# Mutating a minibinder against a lipocalin-like protein

The target was a lipocalin-like domain-containing protein from Rhodospirillales.

Target sequence: MTGKAHPMLGKWQITSMDLWDGAFIDLLGPGYIRFDADGGGEFAFGAVQGGLDCGFASHSIDFTWEGSDEMDPARCDDDAQLEEDGTITGEIRSHRGDEASFTTRRW

Starting binder sequence: SLFNQDLREFEKLLRVAQFLLRQVALRFDAEEFKEKYPVIVRDVRGLALRIARRQALPGASEADIRRYAERKADEIIREIEPLAARLLAEAENN

Computed backbone of the complex, before any changes:
């Protein structure tokens, strides 16, 4: 029947964060988060990167990530949700214990 | 003293600054390196202030905290300058 891909799948550019400006977000290349259909994914911004393990709901994704935060091993549970305007918003809790909200647009 | 002087946090910040310099040099040309270097410096100053706030003991004023953070950041920035100069020179010769 009609197969429907989750609306949040694919690569999304991180356009803003509450703790970091665009120059830092894009320090090592354009900041992004990607959600894969198999429940994987990844993100990178500034000096933070992580691989994802996702759980899907209709308009949100809960994920555990594991990676590095400024060279330190890091792991956390975070979430993201699809907004009515087609953007994704969420939080990444890492950077020495900080919580950083983020907003995206489709790549 | 007005501060818990556990220097390990500032030593880690130095290593982060050096790491970021090397990563920028690996990914970008000399012109982009010049543009990104001030961003790294600003990040160092911001993180130094956060460390100083965590290390502040009762009695430290906001001015004390900012002055301590600025001194520590200046030390780190001076220490990374030779590495930054070398990485930039290498990028310009390739």
């Amino acid at each position: 029947m009609t197969g429907k891909a989750h609306p949040m799948l694919g690569k999304w550019q991180i356009t803003s964060m509450d703790l970091w400006d665009g120059a830092f977000i894009d320090l090592l290349g354009p900041g992004y988060i990607r959600f894969d259909a198999d429940g994987g994914g990844e993100f990178a911004f500034g000096a933070v990167q992580g691989g994802l393990d996702c759980g899907f709901a209709s308009h949100s994704i809960d994920f555990t990530w594991e990676g590095s935060d400024e060279m330190d091993p890091a792991r956390c549970d975070d979430d993201a949700q699809l907004e009515e305007d087609g953007t994704i918003t969420g939080e990444i809790r890492s950077h020495r214990g900080d919580e950083a909200s983020f907003t995206t647009r489709r790549w | 003293s007005l501060f818990n002087q556990d220097l390990r946090e500032f030593e880690k910040l130095l290593r982060v600054a050096q790491f970021l310099l090397r990563q920028v040099a690996l990914r970008f040309d000399a012109e982009e390196f010049k543009e990104k270097y001030p961003v790294i410096v600003r990040d160092v100053r911001g993180l130094a202030l956060r460390i100083a706030r965590r290390q502040a003991l009762p009695g430290a004023s906001e001015a004390d905290i900012r002055r301590y953070a600025e001194r520590k950041a200046d030390e780190i920035i001076r220490e990374i300058e030779p590495l930054a100069a070398r990485l930039l020179a290498e990028a310009e010769n390739n």

Every structure and binding outcome described here was predicted by computation, and none was measured.

## 1. R15V+R42K

The binder mutant R15V+R42K was computed to be about neutral relative to the starting design, which remained the reference. On helix 1, R15 had only grazed target M71, whereas valine settled against it. On helix 2, lysine preserved the salt bridge from position 42 to target D21, as expected when one positive side chain replaces another. Together, an added nonpolar contact and a conserved charge pair brought no net gain.

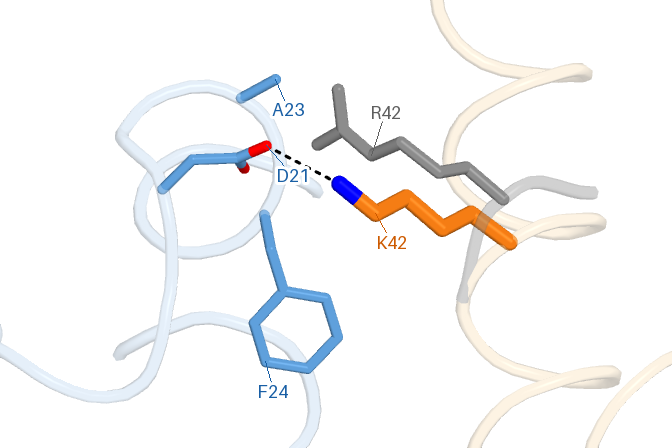
R42K is shown with the old side chain in gray, the new one in orange, and target D21, A23 and F24 in blue. The close-ups each come from a single predicted structure, whose polar contacts are dashed; the description keeps to bonds found in a majority of the models.

## 2. L20V+R27N

L20V+R27N was computed to be strongly unfavorable and was discarded. In the reference, these helix 1 residues met neighboring leucines in a target loop: binder L20 lay against L27, and binder R27 against L28. The mutant could not be placed reliably on the target. Both replacements were shorter and may have failed to reach the leucines, although their effects could not be separated.

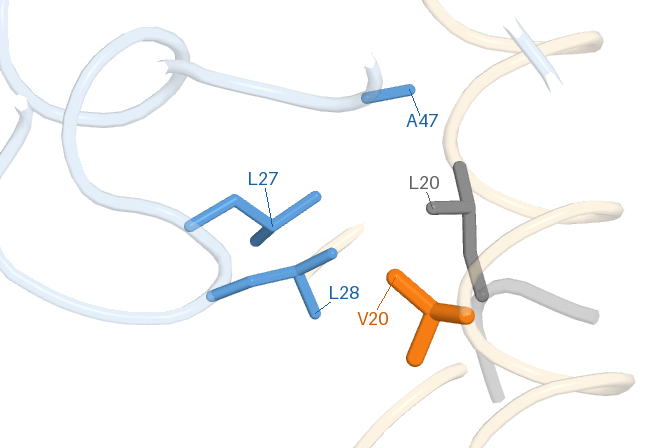
L20V is shown with target L27, L28 and A47.

## 3. R15H+F19Y

The computed effect of R15H+F19Y was unfavorable, so the reference stood. On helix 1, histidine brushed target M71 as lightly as arginine had, and tyrosine rested on M71 as phenylalanine had. The contacts therefore did not explain the decline. Tyrosine's polar hydroxyl might have suited the methionine's surroundings poorly, but the histidine could also have been responsible.

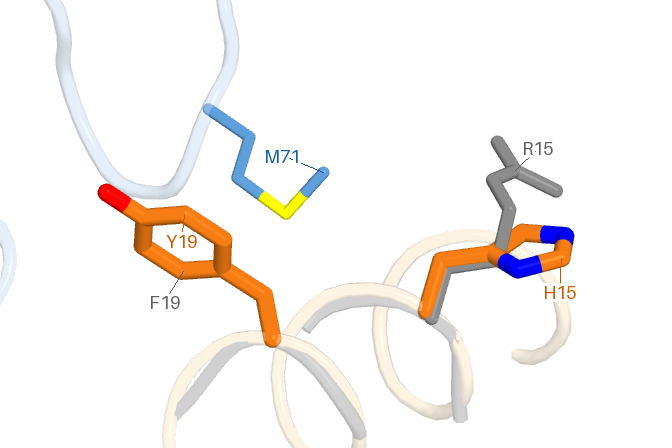
F19Y and R15H appear beside target M71.

## 4. Y37F

Y37F was computed to be essentially neutral and was not retained. Neither ring at this helix 2 position made a lasting contact with the target, which suggested that the hydroxyl contributed little to the interface. Elsewhere, binder R54 no longer sat near the similarly charged target R96, with no evident benefit.

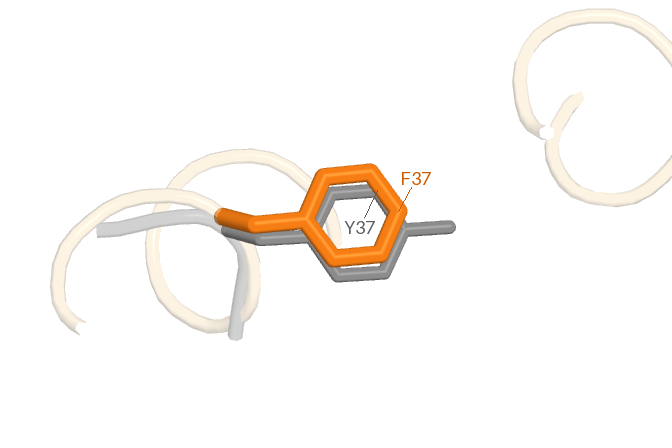
Y37F is shown with no target residue near enough to draw.

## 5. I40L

I40L came out as strongly unfavorable in the computation and was dropped. I40, on helix 2, had pressed against target L27, and with leucine there the binding arrangement became uncertain. The two side chains share a size and a nonpolar character, but isoleucine branches closer to the backbone. Shape thus appeared to matter here, even in a conservative exchange.

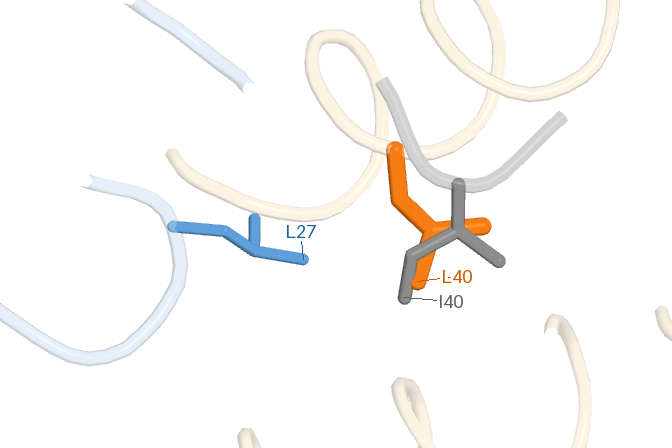
I40L is drawn next to target L27.

## 6. K36Y+R50D

Together, K36Y+R50D were computed to be highly unfavorable, and neither was kept. On helix 2, K36 had hydrogen-bonded to the backbone of target D26 and L27 while lying against L27, and R50 had formed a salt bridge with target D98. No dependable complex emerged for the mutant. Tyrosine probably could not reproduce the bonds of lysine's flexible, charged tip, and aspartate would be expected to repel D98. Either change might have sufficed.

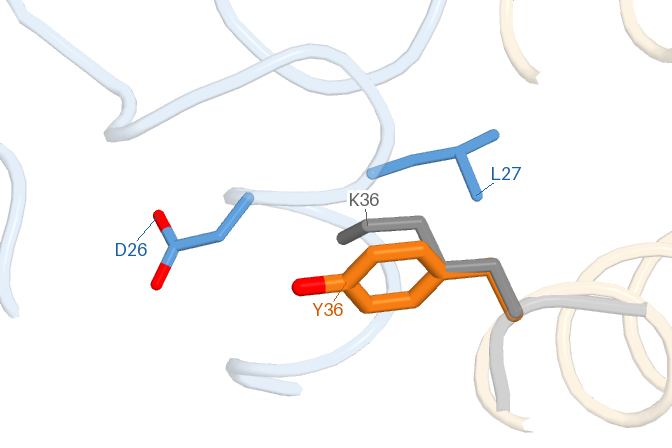
K36Y is overlaid on the reference pose, with target D26 and L27.

## 7. Q23V

The single mutation Q23V was computed to be very unfavorable and was set aside. Binder Q23, on helix 1, had leaned on target L28, and the valine mutant had no well-defined position on the target. Although glutamine is polar, its methylene groups can cover a leucine. The shorter, branched valine may have lacked that reach, and it is also less suited to a helix.

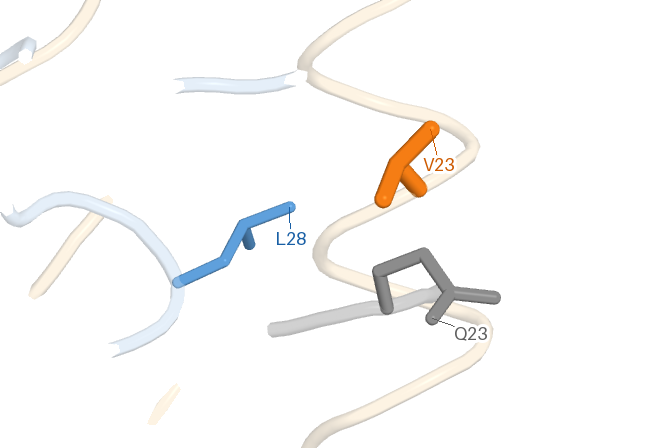
Q23V is shown alongside target L28.

## 8. V24L+R50N

For V24L+R50N, the computed outcome was unfavorable, leaving the reference unchanged. Binder V24, on helix 1, had made only glancing contact with target L27 and L28, while binder R50 had paired with target D98. The mutant's placement was too uncertain to show new contacts. Leucine may have crowded its site, or neutral asparagine may have cost a useful charge pair.

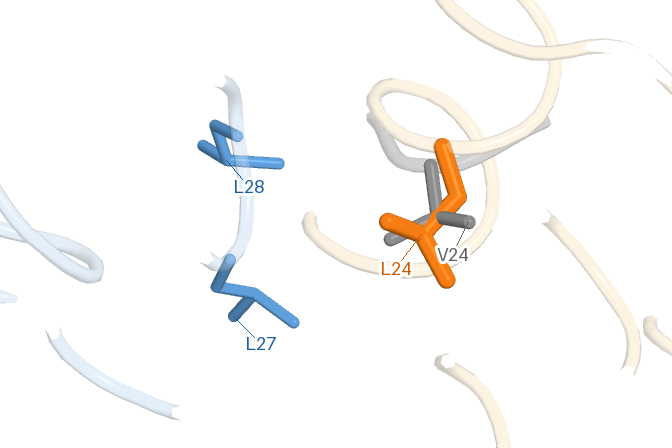
V24L appears with target L27 and L28.

## 9. I40F

I40F was computed to be strongly unfavorable and was not adopted. A broad, rigid ring replaced the isoleucine that had met target L27, and the model no longer settled on a binding mode. Excess bulk was a plausible cause, but since I40L had also fared badly, a requirement for a particular shape accounted better for both.

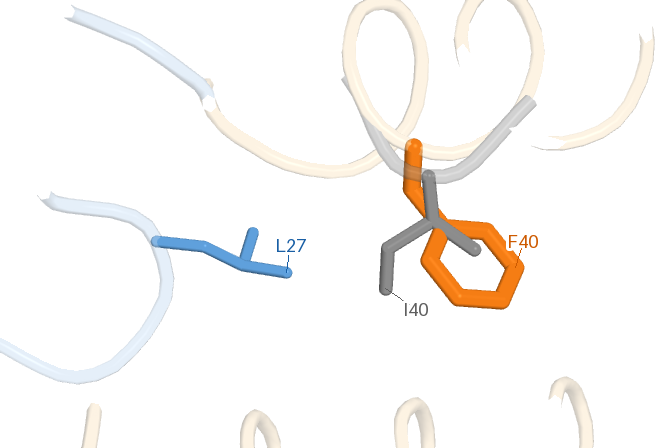
I40F is superimposed on the reference pose near target L27.

## 10. K12I+F19L

Computation found K12I+F19L very unfavorable, and the pair was discarded. On helix 1, K12 had formed a salt bridge with target D72, and F19 had covered the adjacent target M71. The mutant gave no trustworthy complex. Isoleucine could not pair with a carboxylate, and leucine lacked the aromatic face that often suits methionine, so either loss could have contributed.

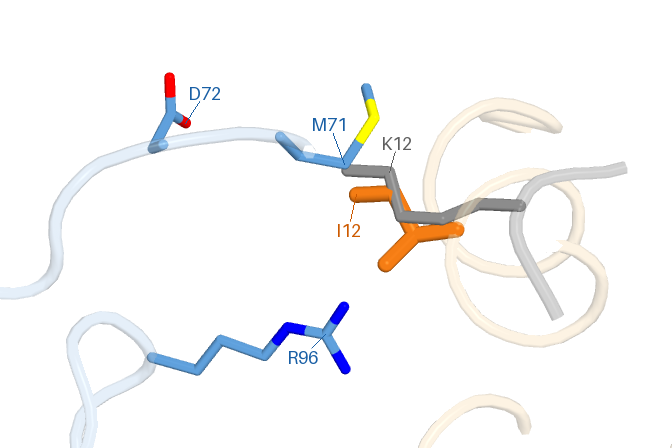
K12I is shown with target M71, D72 and R96.

## 11. K12A+Q23M

K12A+Q23M was computed to be highly unfavorable, and the reference was retained. Binder K12 had engaged target D72 and binder Q23 had touched target L28, but the mutant's position was unresolved. Alanine removed the charge needed for the salt bridge. Methionine might seem a reasonable partner for leucine, yet this double mutant could not reveal its separate effect.

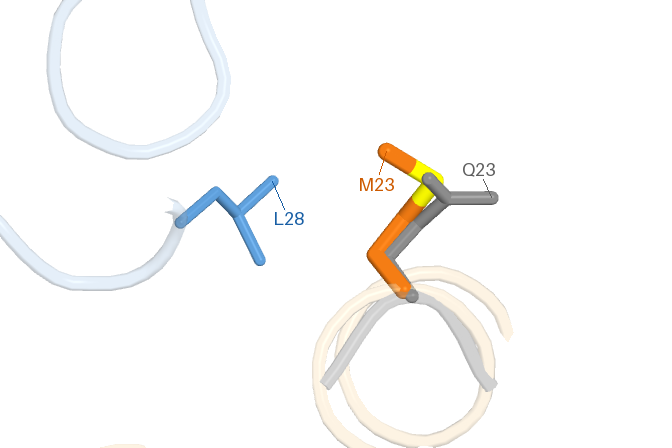
Q23M is laid onto the reference pose beside target L28.

## 12. F19H

On its own, F19H was computed to be strongly unfavorable, and it was not kept. Phenylalanine had rested on target M71, whereas the histidine mutant found no convincing placement. Histidine is aromatic but smaller and much more polar, which suggested that this helix 1 position needed a nonpolar surface as well as a ring.

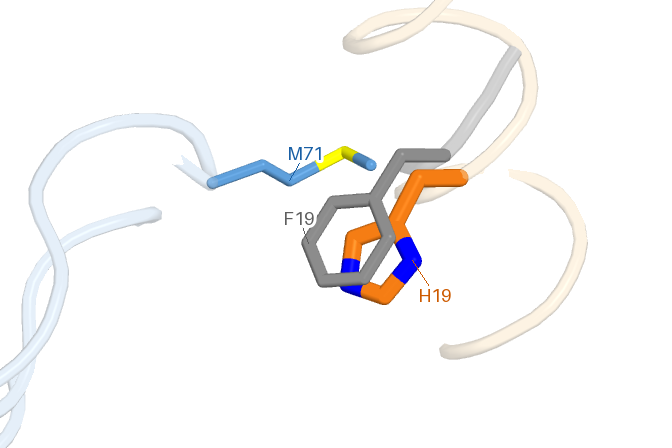
F19H is drawn with target M71.

## 13. F19I

The computed effect of F19I was very unfavorable, so the reference held. Isoleucine kept the position facing target M71 nonpolar, yet the modelled complex was unreliable. Taken with F19H, this implied that neither hydrophobicity nor aromaticity was enough alone, and that phenylalanine suited the site by combining them.

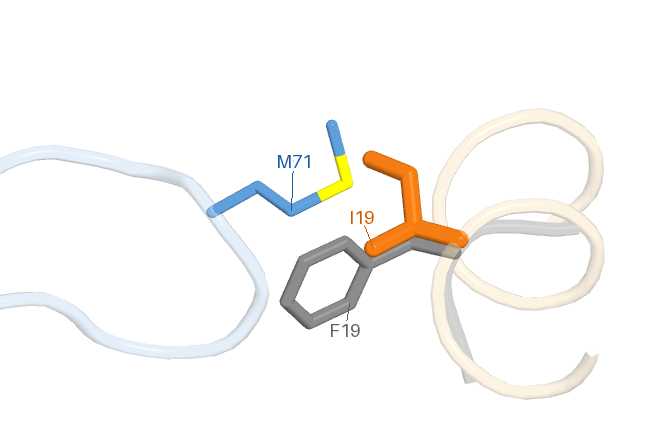
F19I is overlaid on the reference pose next to target M71.

## 14. F28Q+R42K

F28Q+R42K was computed to be highly unfavorable and was dropped. F28, in a binder loop, had lain against target L28, and binder R42 had paired with target D21. The mutant had no clear binding mode. Because R42K had preserved its salt bridge in the neutral first mutant, the likelier cause was the exchange of a nonpolar ring for a polar amide, though F28Q was not tested alone.

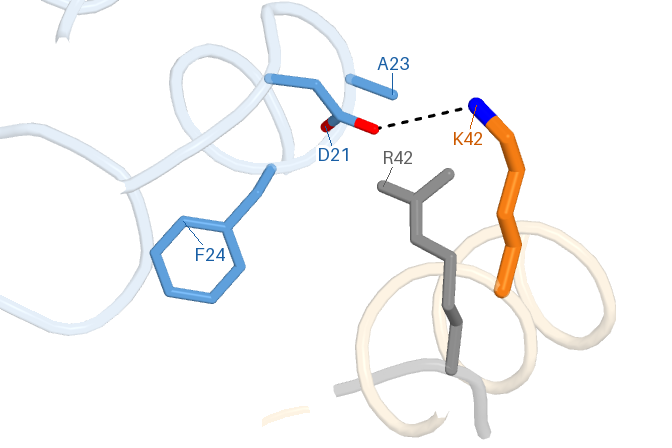
R42K appears with target D21, A23 and F24.

## 15. K12N+Q23M

With K12N+Q23M, the computed result was strongly unfavorable, and neither mutation was carried forward. The prediction was too uncertain to show what became of the contacts with target D72 and L28. Asparagine is polar but lacks lysine's length and charge. All three mutants lacking binder K12 had fared badly, consistent with an important salt bridge, but each carried a second mutation and two shared Q23M.

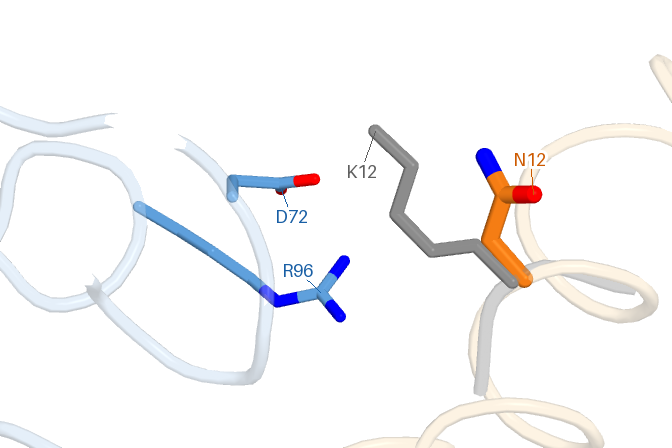
K12N is superimposed on the reference pose with target D72 and R96.

## 16. I40K

I40K was computed to be very unfavorable and was set aside. It put a charge where isoleucine had met the nonpolar target L27, and no reliable arrangement resulted. Burying an unpaired charge is generally costly. Since leucine and phenylalanine had also done poorly, binder position 40 seemed to need isoleucine's shape as well as its hydrophobicity.

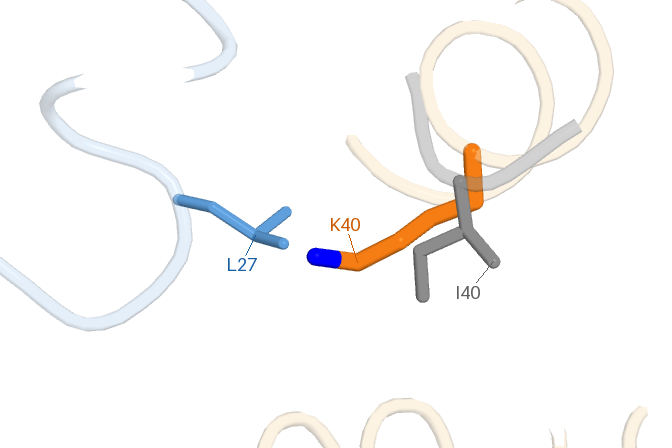
I40K is laid onto the reference pose near target L27.

## 17. D43F+A69G

D43F+A69G was computed to be strongly favorable and became the new reference. D43, on helix 2, had held a carboxylate against target F24 and close to the negatively charged target E70. Phenylalanine kept the F24 contact, added one with target W20, and removed the like-charge pairing. Binder E9 also gained a salt bridge with target R96.

Position 69, on helix 3, had no persistent target contact as alanine or glycine. The gain therefore probably came from matching an aromatic side chain to an aromatic patch, although no mutant isolated D43F.

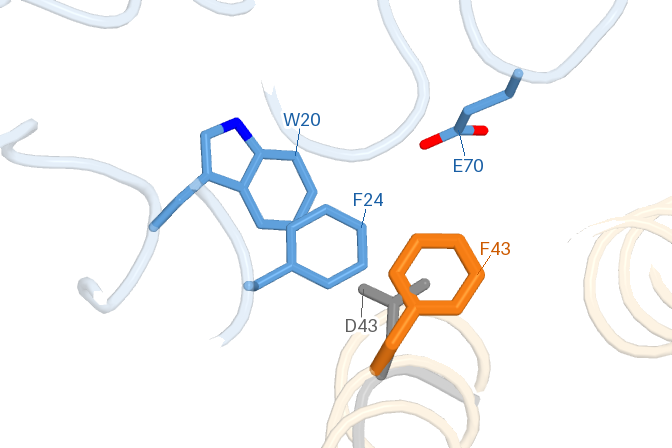
D43F is shown with target W20, F24 and E70.

## 18. L47R

Added to that reference, L47R was computed to be favorable and was carried forward. L47, on helix 2, had rested on target W20. Arginine instead formed a salt bridge with target E70, while also approaching the positive target R96. On helix 1, R15 now lay against target M71 and F19 reached target E70, but E9 lost its bridge to target R96. The new charge pair and added packing apparently outweighed the lost contacts and the nearby like charge.

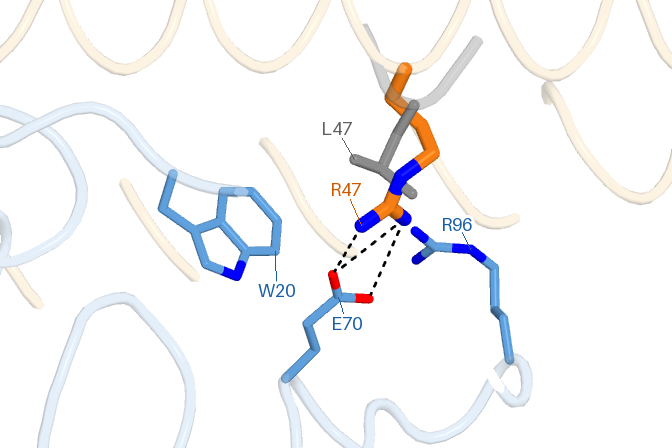
L47R is drawn with target W20, E70 and R96.

## 19. Q23Y+R54Q

Against the updated reference, Q23Y+R54Q was computed to be strongly unfavorable and was discarded. Tyrosine still touched target L28, but other helix 1 contacts disappeared: R15 with target M71, F19 with target E70, and R27 with target L28. Position 54, on helix 2, had no stable target contact before or after. The bulky tyrosine may have shifted how helix 1 sat, though an effect of R54Q could not be excluded.

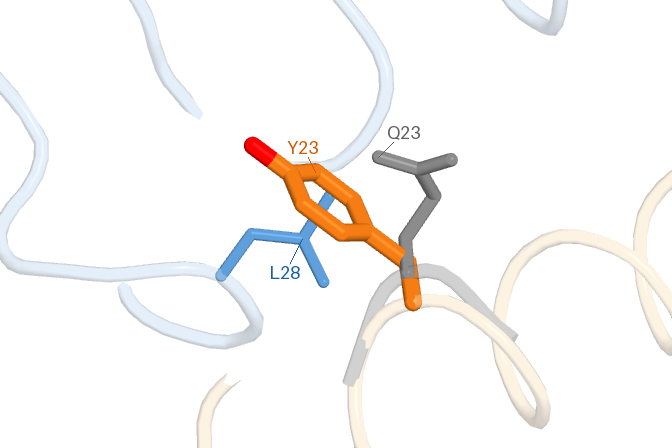
Q23Y appears beside target L28.

## The resulting design and what the target wanted

The best design overall carried D43F+L47R+A69G. It was computed to be far more favorable than the starting design, and its interface was predicted with confidence.

Final binder sequence: SLFNQDLREFEKLLRVAQFLLRQVALRFDAEEFKEKYPVIVRFVRGRALRIARRQALPGASEADIRRYGERKADEIIREIEPLAARLLAEAENN

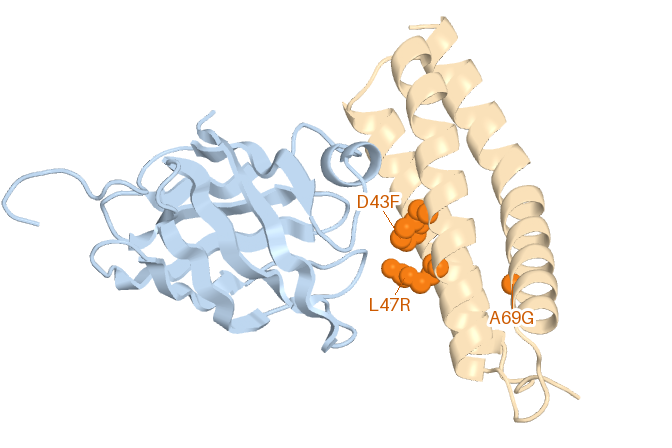
The whole final complex is shown with the target in pale blue, the binder in pale orange, and the side chains changed by D43F+L47R+A69G as orange spheres.

The predictions favored a close fit around the target's two loop leucines. Binder L20, V24, K36, V39 and I40 surrounded target L27, with K36 also hydrogen-bonding to the backbone, while binder Q23, R27 and F28 covered target L28. Single mutants supported keeping isoleucine at position 40 and preferring glutamine to valine at 23. Evidence for the other positions came from double mutants or contacts alone.

Along target E70, M71 and D72, the predictions favored phenylalanine at binder position 19 for the methionine, arginine at 47 for the glutamate and, less certainly, lysine at 12 for the aspartate. Against target W20 and F24, they appeared to favor a nonpolar aromatic ring at binder position 43.

The computed outcomes argued against an acidic side chain near target E70, polar replacements for binder F19 or I40, and probably added bulk at position 23. They also cautioned against treating nonpolar residues as interchangeable, since even leucine in place of I40 was predicted to be strongly unfavorable.